User: The target is swinepox virus deoxyuridine 5'-triphosphate nucleotidohydrolase, and the design is a 92-residue minibinder.

Target sequence: MSLYVKCVKLSNNAIIPNRSMSGSAGYDLYSAYSYTVKPYNRILVRTDICLMIPDKCYGRISPRSGLSLNYNIDIGGGVIDSDYRGEIGIVFINNGCSDFNIKVGDRIAQIIFERVEYPIMEEVKCLEDTERGNSGFGSSGM

Starting design: GRRRRLLRRLRRRFQRLAFKYLQKAAEELEEGELDVEELDKELKEEVAELVEEAPEIAEYINVNASVSFSEENGIIAVMAVAEPNEDFDKGE

This is the structural model for those sequences.
């Protein structure tokens, strides 16, 4: 059975997430509205989409590398659980010293769909030693 | 006003249709029987029927509905939206 994501568009401005290249890990997320993000501030950018992510997966909203490098853009939060049914919002952080303008349809982040495990947490008093230990990498040498 | 109230009611019905068709598409895909074009046609017909049930606002809104599947991206998407047109606030 192929893995797929279910998407509802809430307005004509919404754009279905897509990968720009076949080797890309991230699906582009698009703004449904226009914004001006002041220096050192954050806003919630609305996408006007809802996503249903498959069980044992979650979505991770991540910065686009170009925006991070060239405009000091960061993304806050960004974990989208498989049972979340609300609108997808992007916590968009301008760590730059100039206004950042967002237009309808701009690609302002990406979402990566990742498999995840839910281990049972066990409290212990100490951890068992490994060959690595506290000495660094497990060199055989000398 | 009354048009805004009717529009909110229509939008809620559209959202329920969108989820219904999303579920139908996913089920058909799992069964290997997905016909996106037929589901798209059926959704558009149901959306049109709902608009006919709200004649007081029908000429004051723009409606858009679609079902799509991107096998390459692994995304099933459904849309059913109603938005005020340029005449929405006239004569109310």
């Amino acid at each position: 059975m192929s893995l797929y994501v279910k998407c509802v568009k809430l307005s004509n401005n919404a754009i279905i997430p897509n990968r720009s290249m076949s080797g890309s890990a991230g699906y582009d997320l698009y703004s449904a509205y226009s914004y001006t993000v002041k220096p050192y501030n954050r806003i919630l950018v609305r996408t006007d989409i809802c996503l249903m992510i498959p069980d044992k997966c979650y979505g991770r909203i991540s910065p686009r590398s170009g925006l991070s490098l060239n405009y000091n853009i960061d993304i806050g939060g960004g974990v989208i659980d498989s049972d979340y049914r609300g609108e997808i919002g992007i916590v968009f952080i301008n760590n730059g010293c100039s206004d950042f303008n967002i237009k309808v349809g701009d690609r302002i982040a990406q979402i990566i769909f990742e498999r995840v495990e839910y281990p049972i947490m066990e409290e212990v008093k100490c951890l068992e030693d490994t060959e690595r230990g506290n000495s660094g990498f497990g060199s055989s040498g000398m | 006003g009354r048009r805004r109230r009717l529009l909110r009611r229509l939008r809620r019905r559209f959202q329920r249709l969108a989820f219904k068709y999303l579920q139908k598409a996913a089920e058909e895909l799992e069964e290997g029987e997905l016909d996106v074009e037929e589901l798209d046609k059926e959704l558009k017909e149901e959306v049109a029927e709902l608009v006919e049930e709200a004649p007081e606002i029908a000429e004051y809104i723009n409606v858009n509905a679609s079902v799509s599947f991107s096998e390459e991206n692994g995304i099933i998407a459904v849309m059913a939206v109603a938005e005020p047109n340029e005449d929405f606030d006239k004569g109310e």

How does the design sit on the target?

Model: The structures and the effects on binding are all computed predictions, not measurements. The binder's second strand pairs with a target strand, with backbone hydrogen bonds running from G74, I76 and V78 to the target's V5, C7 and K9. Its first helix lays F19, L22, A26 and L29 over the target's Y4, K6, V8 and M52. At one end of the paired strands, the binder's N73 and I75 meet the target around P17 and Y27. At the other, its N64 and E83 reach the target's N12.

User: The first mutant carries V81I, on the binder's second strand, where valine rests against the target's L10 and S11. What happens?

Model: The modelled interaction gets weaker, so the starting design remains the running best. Isoleucine keeps those neighbours and also reaches the target's N12, while the binder's A77 meets the target's C7. These added contacts don't explain the loss.

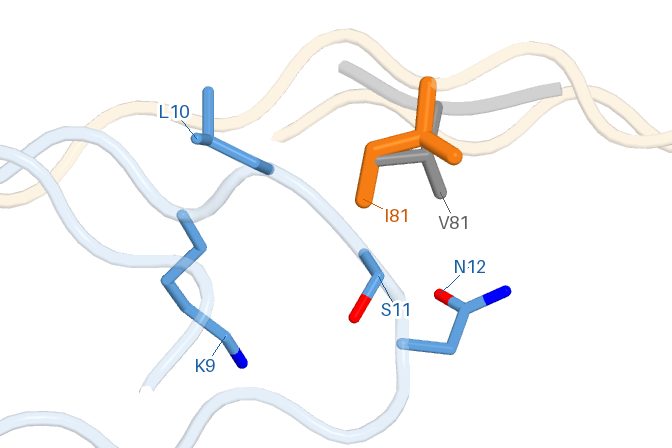
V81I beside target K9, L10, S11 and N12, with the old side chain gray, the new one orange and target residues blue. These views use one predicted model apiece and draw its polar contacts as dashes; the discussion ignores those that don't recur across predictions.

User: On the same strand, V78 makes backbone hydrogen bonds with the target's C7 and K9. What does V78D do?

Model: Predicted affinity is about the same, and the edit is not kept. Aspartate preserves the bonds, though the binder's A26 and V81 lose touch with the target's K6 and S11, respectively. The charge is probably tolerated because strand pairing relies on the main chain.

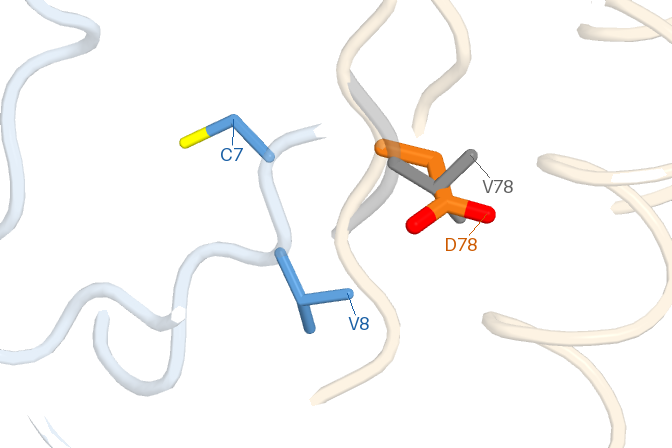
V78D with the target's C7 and V8.

User: I75, also on that strand, nestles against the target's I16, P17 and Y27. How does I75W fare?

Model: It is expected to reduce affinity greatly, and is dropped. Tryptophan retains only I16, and the binder's N73 loses its contact with the target's N18 and its bond to R19. The helix contacts shift too. The bulky indole likely fits poorly here and displaces the neighbouring loop.

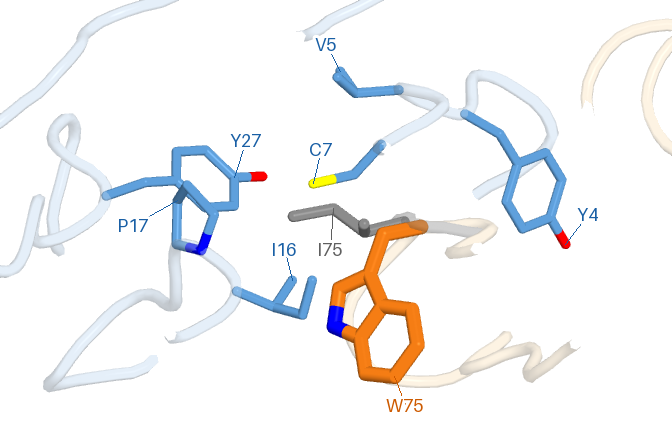
I75W among the target's Y4, V5, C7, I16, P17 and Y27.

User: Back at the binder's V78, paired through its backbone with the target's C7 and K9, what about V78Y?

Model: The modelled interaction gets stronger, and this mutant becomes the running best. Tyrosine keeps the pairing without adding a contact, while the binder's F19 leaves the target's M52 and its A26 leaves the target's K6. Aromatic residues generally suit strands, but the contacts leave this gain unexplained.

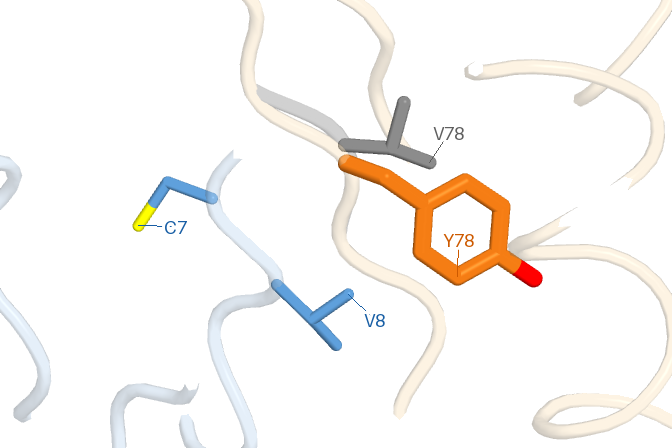
V78Y with the target's C7 and V8.

User: In the binder's first helix, A18 only grazes the target's V8. What follows from A18V?

Model: A large drop in predicted affinity, so alanine stays. The mutant cannot be placed reliably on the target, which leaves no new contacts to interpret. Valine's branched side chain may crowd a tight space, and it also favors a helix less than alanine does.

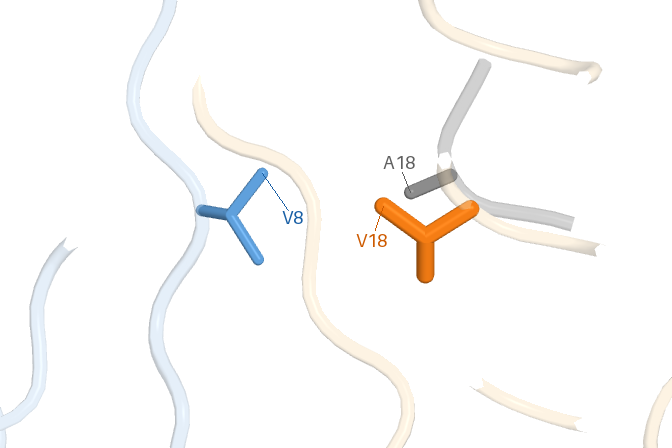
A18V beside the target's V8.

User: The running best has Y78, with backbone bonds to the target's C7 and K9. What if Y78F removes its hydroxyl?

Model: That is expected to enhance affinity, and F78 is carried forward. Phenylalanine keeps the pairing and lies against the target's K6. In the binder's helix, Q15 now meets the target's L10, and F19 meets its V8 and C50. A wholly nonpolar ring may let helix and strand settle more snugly onto the target.

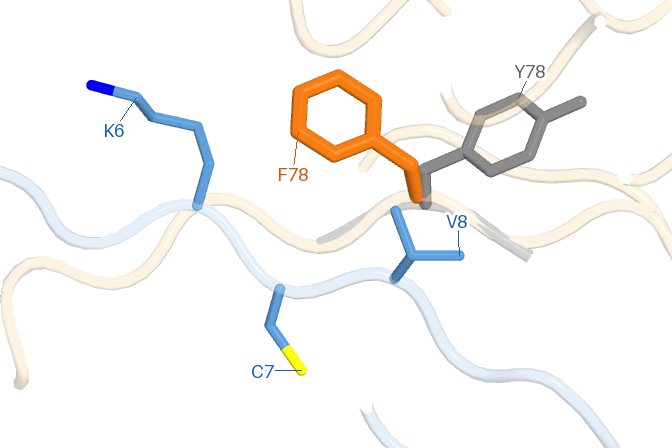
Y78F with the target's K6, C7 and V8.

User: With that helix residue F19 touching the target's V8 and C50, how does F19L compare?

Model: The modelled interaction gets much weaker, and the edit is discarded. No dependable binding arrangement emerges. Leucine is still hydrophobic and suits helices, so this patch probably needs the reach or flat face of the ring.

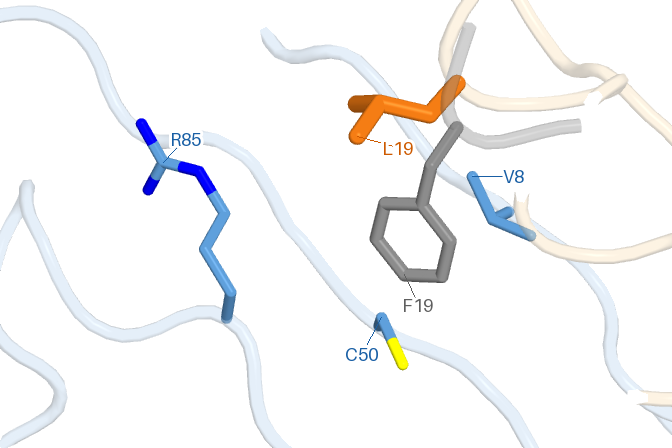
F19L near the target's V8, C50 and R85.

User: A77, on the binder's second strand, contacts the target's I16. What is the effect of A77S?

Model: Expected affinity hardly moves, and the running best keeps alanine. Serine only brushes the target's C7 and I16, while the binder's I75 trades the target's I16 for V5. A small polar group seems to fit without offering anything extra.

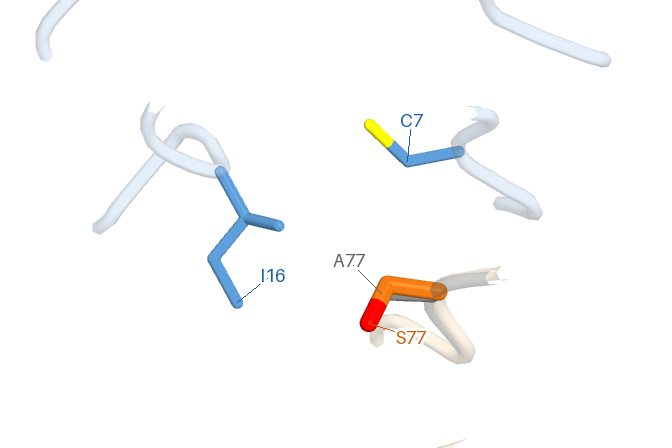
A77S with the target's C7 and I16.

User: On the binder's first strand, N64 forms a hydrogen bond with the target's N12. And N64S?

Model: The modelled interaction is essentially unchanged, so the edit is left behind. The shorter serine loses the bond and scarcely reaches N12. That bond likely contributes little, as is common at an edge where water can substitute.

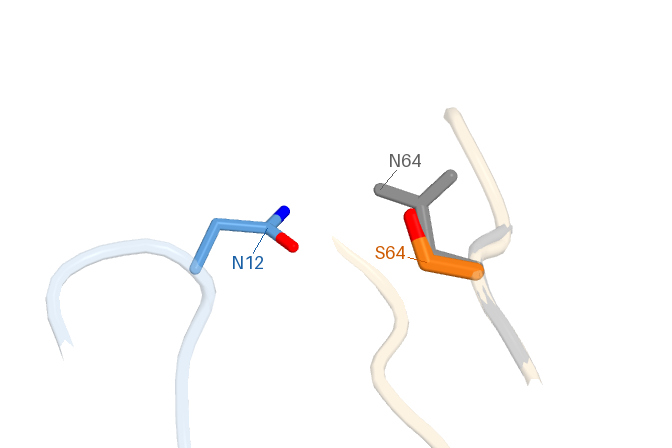
N64S beside the target's N12.

User: The binder's E83, on the second strand, both leans on the target's N12 and hydrogen-bonds to it. What does E83T give?

Model: This edit is expected to reduce affinity, and glutamate is retained. Threonine makes only glancing contact with N12 and no bond, presumably because it is too short. Taken with N64S, this suggests that contacts with the same target residue can differ in value.

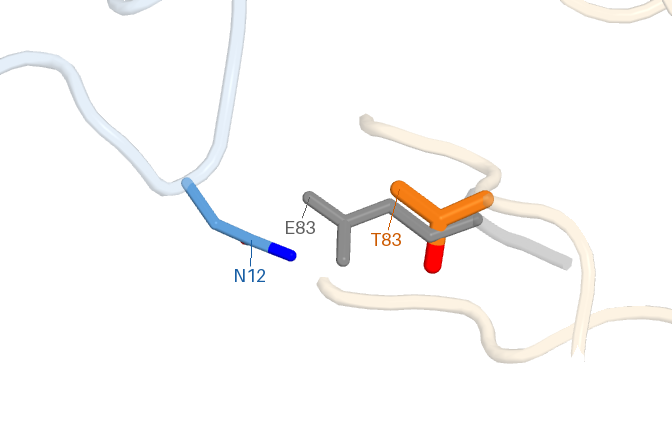
E83T beside the target's N12.

User: What about I75F, where the binder's isoleucine sits against the target's I16, P17 and Y27?

Model: The modelled interaction gets weaker, leaving the running best as it is. Phenylalanine keeps those partners and adds the target's V5, C7 and F113. However, the binder's N73 loses its hydrogen bonds to the target's R19 and Y27, along with its packing against Y27. The rigid ring seems to win its contacts at the loop's expense.

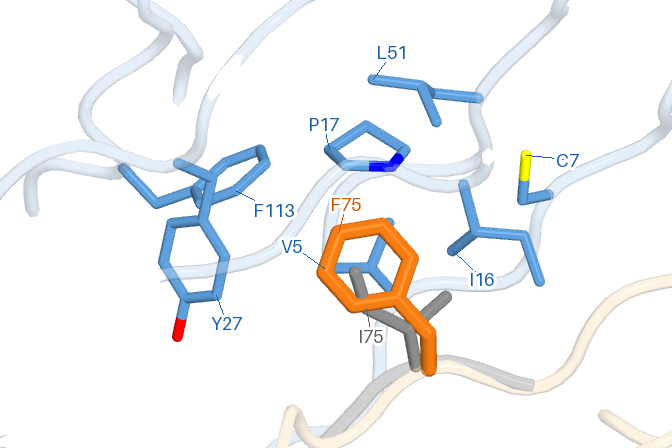
I75F among the target's V5, C7, I16, P17, Y27 and F113.

User: That loop residue, N73, touches the target's N18 and Y27, bonds to the backbone of R19, and uses its own backbone to bond to Y27. How does N73Q do?

Model: It is expected to enhance affinity slightly, making this mutant the running best. Glutamine preserves the hydrogen bonds and the N18 contact, and rests against R19 in place of Y27. The binder's F78 also picks up the target's V8. The extra methylene may let the amide reach its partner more comfortably.

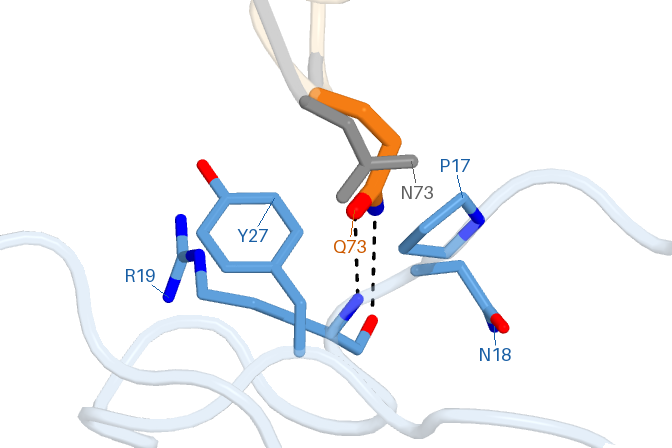
N73Q with the target's P17, N18, R19 and Y27.

User: Suppose the binder's I75, still against the target's I16, P17 and Y27, takes the edit I75R?

Model: Predicted affinity falls sharply, and isoleucine stays. The mutant's position on the target is too uncertain to read contacts from. A likely cause is the cost of burying a charged group among largely nonpolar side chains.

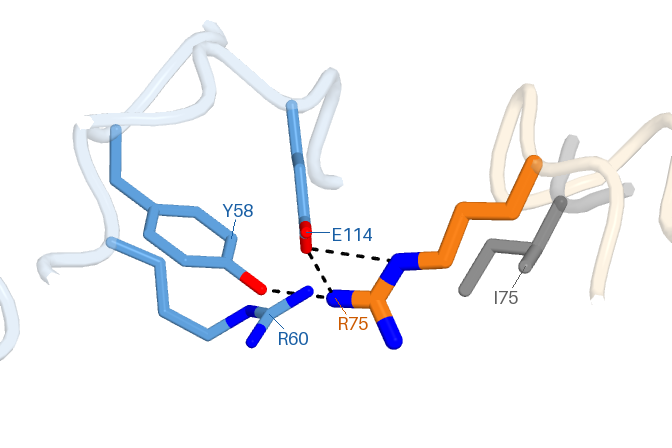
I75R, with the previous binder superimposed on the new pose and the target's Y58, R60 and E114 drawn.

User: E72, in the binder's loop, lightly brushes the target's R19. What happens with E72W?

Model: The modelled interaction gets far weaker, so this edit is not adopted. There is no trustworthy placement for the mutant. Glutamate may offer a useful attraction to the positive R19, or tryptophan may distort the loop, and this mutant cannot separate those possibilities.

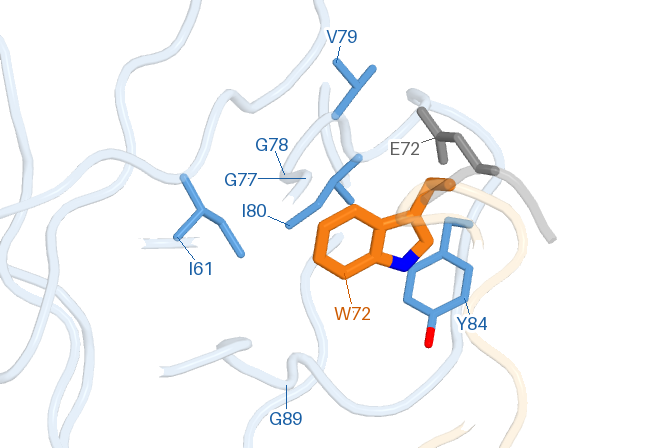
E72W, with the previous binder overlaid on the new pose and the target's I61, G77, G78, V79, I80 and Y84 drawn.

User: How about I75M, replacing the binder's isoleucine next to the target's I16, P17 and Y27?

Model: Affinity is predicted to stay about level, and the running best keeps I75. Methionine holds those contacts and extends to the target's V5 and F113, while the binder's E83 gains a bond to the backbone of the target's N12. Unlike the rings, a flexible nonpolar chain apparently fits without disturbing the loop, though its extra reach brings no evident benefit.

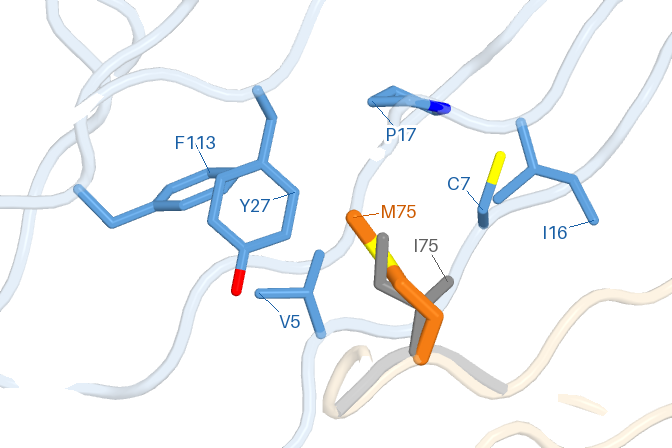
I75M among the target's V5, C7, I16, P17, Y27 and F113.

User: L22, in the binder's first helix, lies against the target's K6, V8 and M52. What does L22F do?

Model: It is expected to reduce affinity severely, so leucine remains. The prediction settles on no convincing arrangement of the complex. Leucine probably fills this space already, and a broader ring could push the helix away.

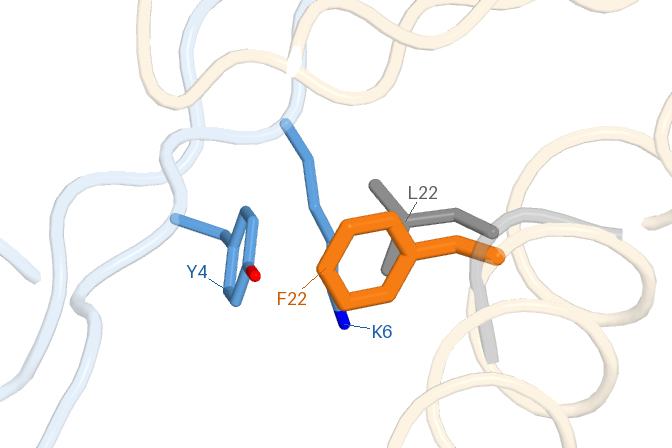
L22F, with the previous binder superimposed on the new pose and the target's Y4 and K6 drawn.

User: Which design is best overall?

Model: The one carrying N73Q and V78F, the latter reached by way of tyrosine. Its modelled interaction is far stronger than the starting design's, and its interface is predicted with confidence.

Final design: GRRRRLLRRLRRRFQRLAFKYLQKAAEELEEGELDVEELDKELKEEVAELVEEAPEIAEYINVNASVSFSEEQGIIAFMAVAEPNEDFDKGE

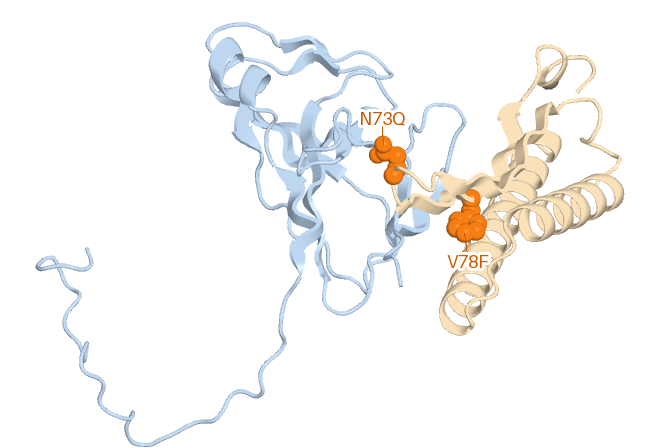
The whole final complex, with the target pale blue, the binder pale orange and the changed side chains Q73 and F78 as orange spheres.

User: What does this target want from a binder?

Model: The predictions favor a strand that pairs with the target's V5, C7 and K9 through binder positions 74, 76 and 78. Phenylalanine does best among the residues tried at 78, covering the target's K6 and V8. Position 75 suits a nonpolar chain without a ring, isoleucine or methionine, against the target's I16, P17 and Y27. Beside it, an amide at 73 bonds to the backbone of the target's R19, with glutamine slightly ahead.

On the binder's helix, the predictions favor a close fit around the target's V8: small A18, aromatic F19 and aliphatic L22. They also prefer valine to isoleucine at 81 and glutamate to threonine at 83, although E83 is not among the final design's contacts. Positions 64 and 77 tolerate serine.

They argue against rings or arginine at 75, tryptophan at 72, added bulk at 18 or 22, and leucine at 19. Extra contacts alone are a poor guide to predicted affinity here, especially when they cost the loop its hydrogen bonds to the target's R19 and Y27.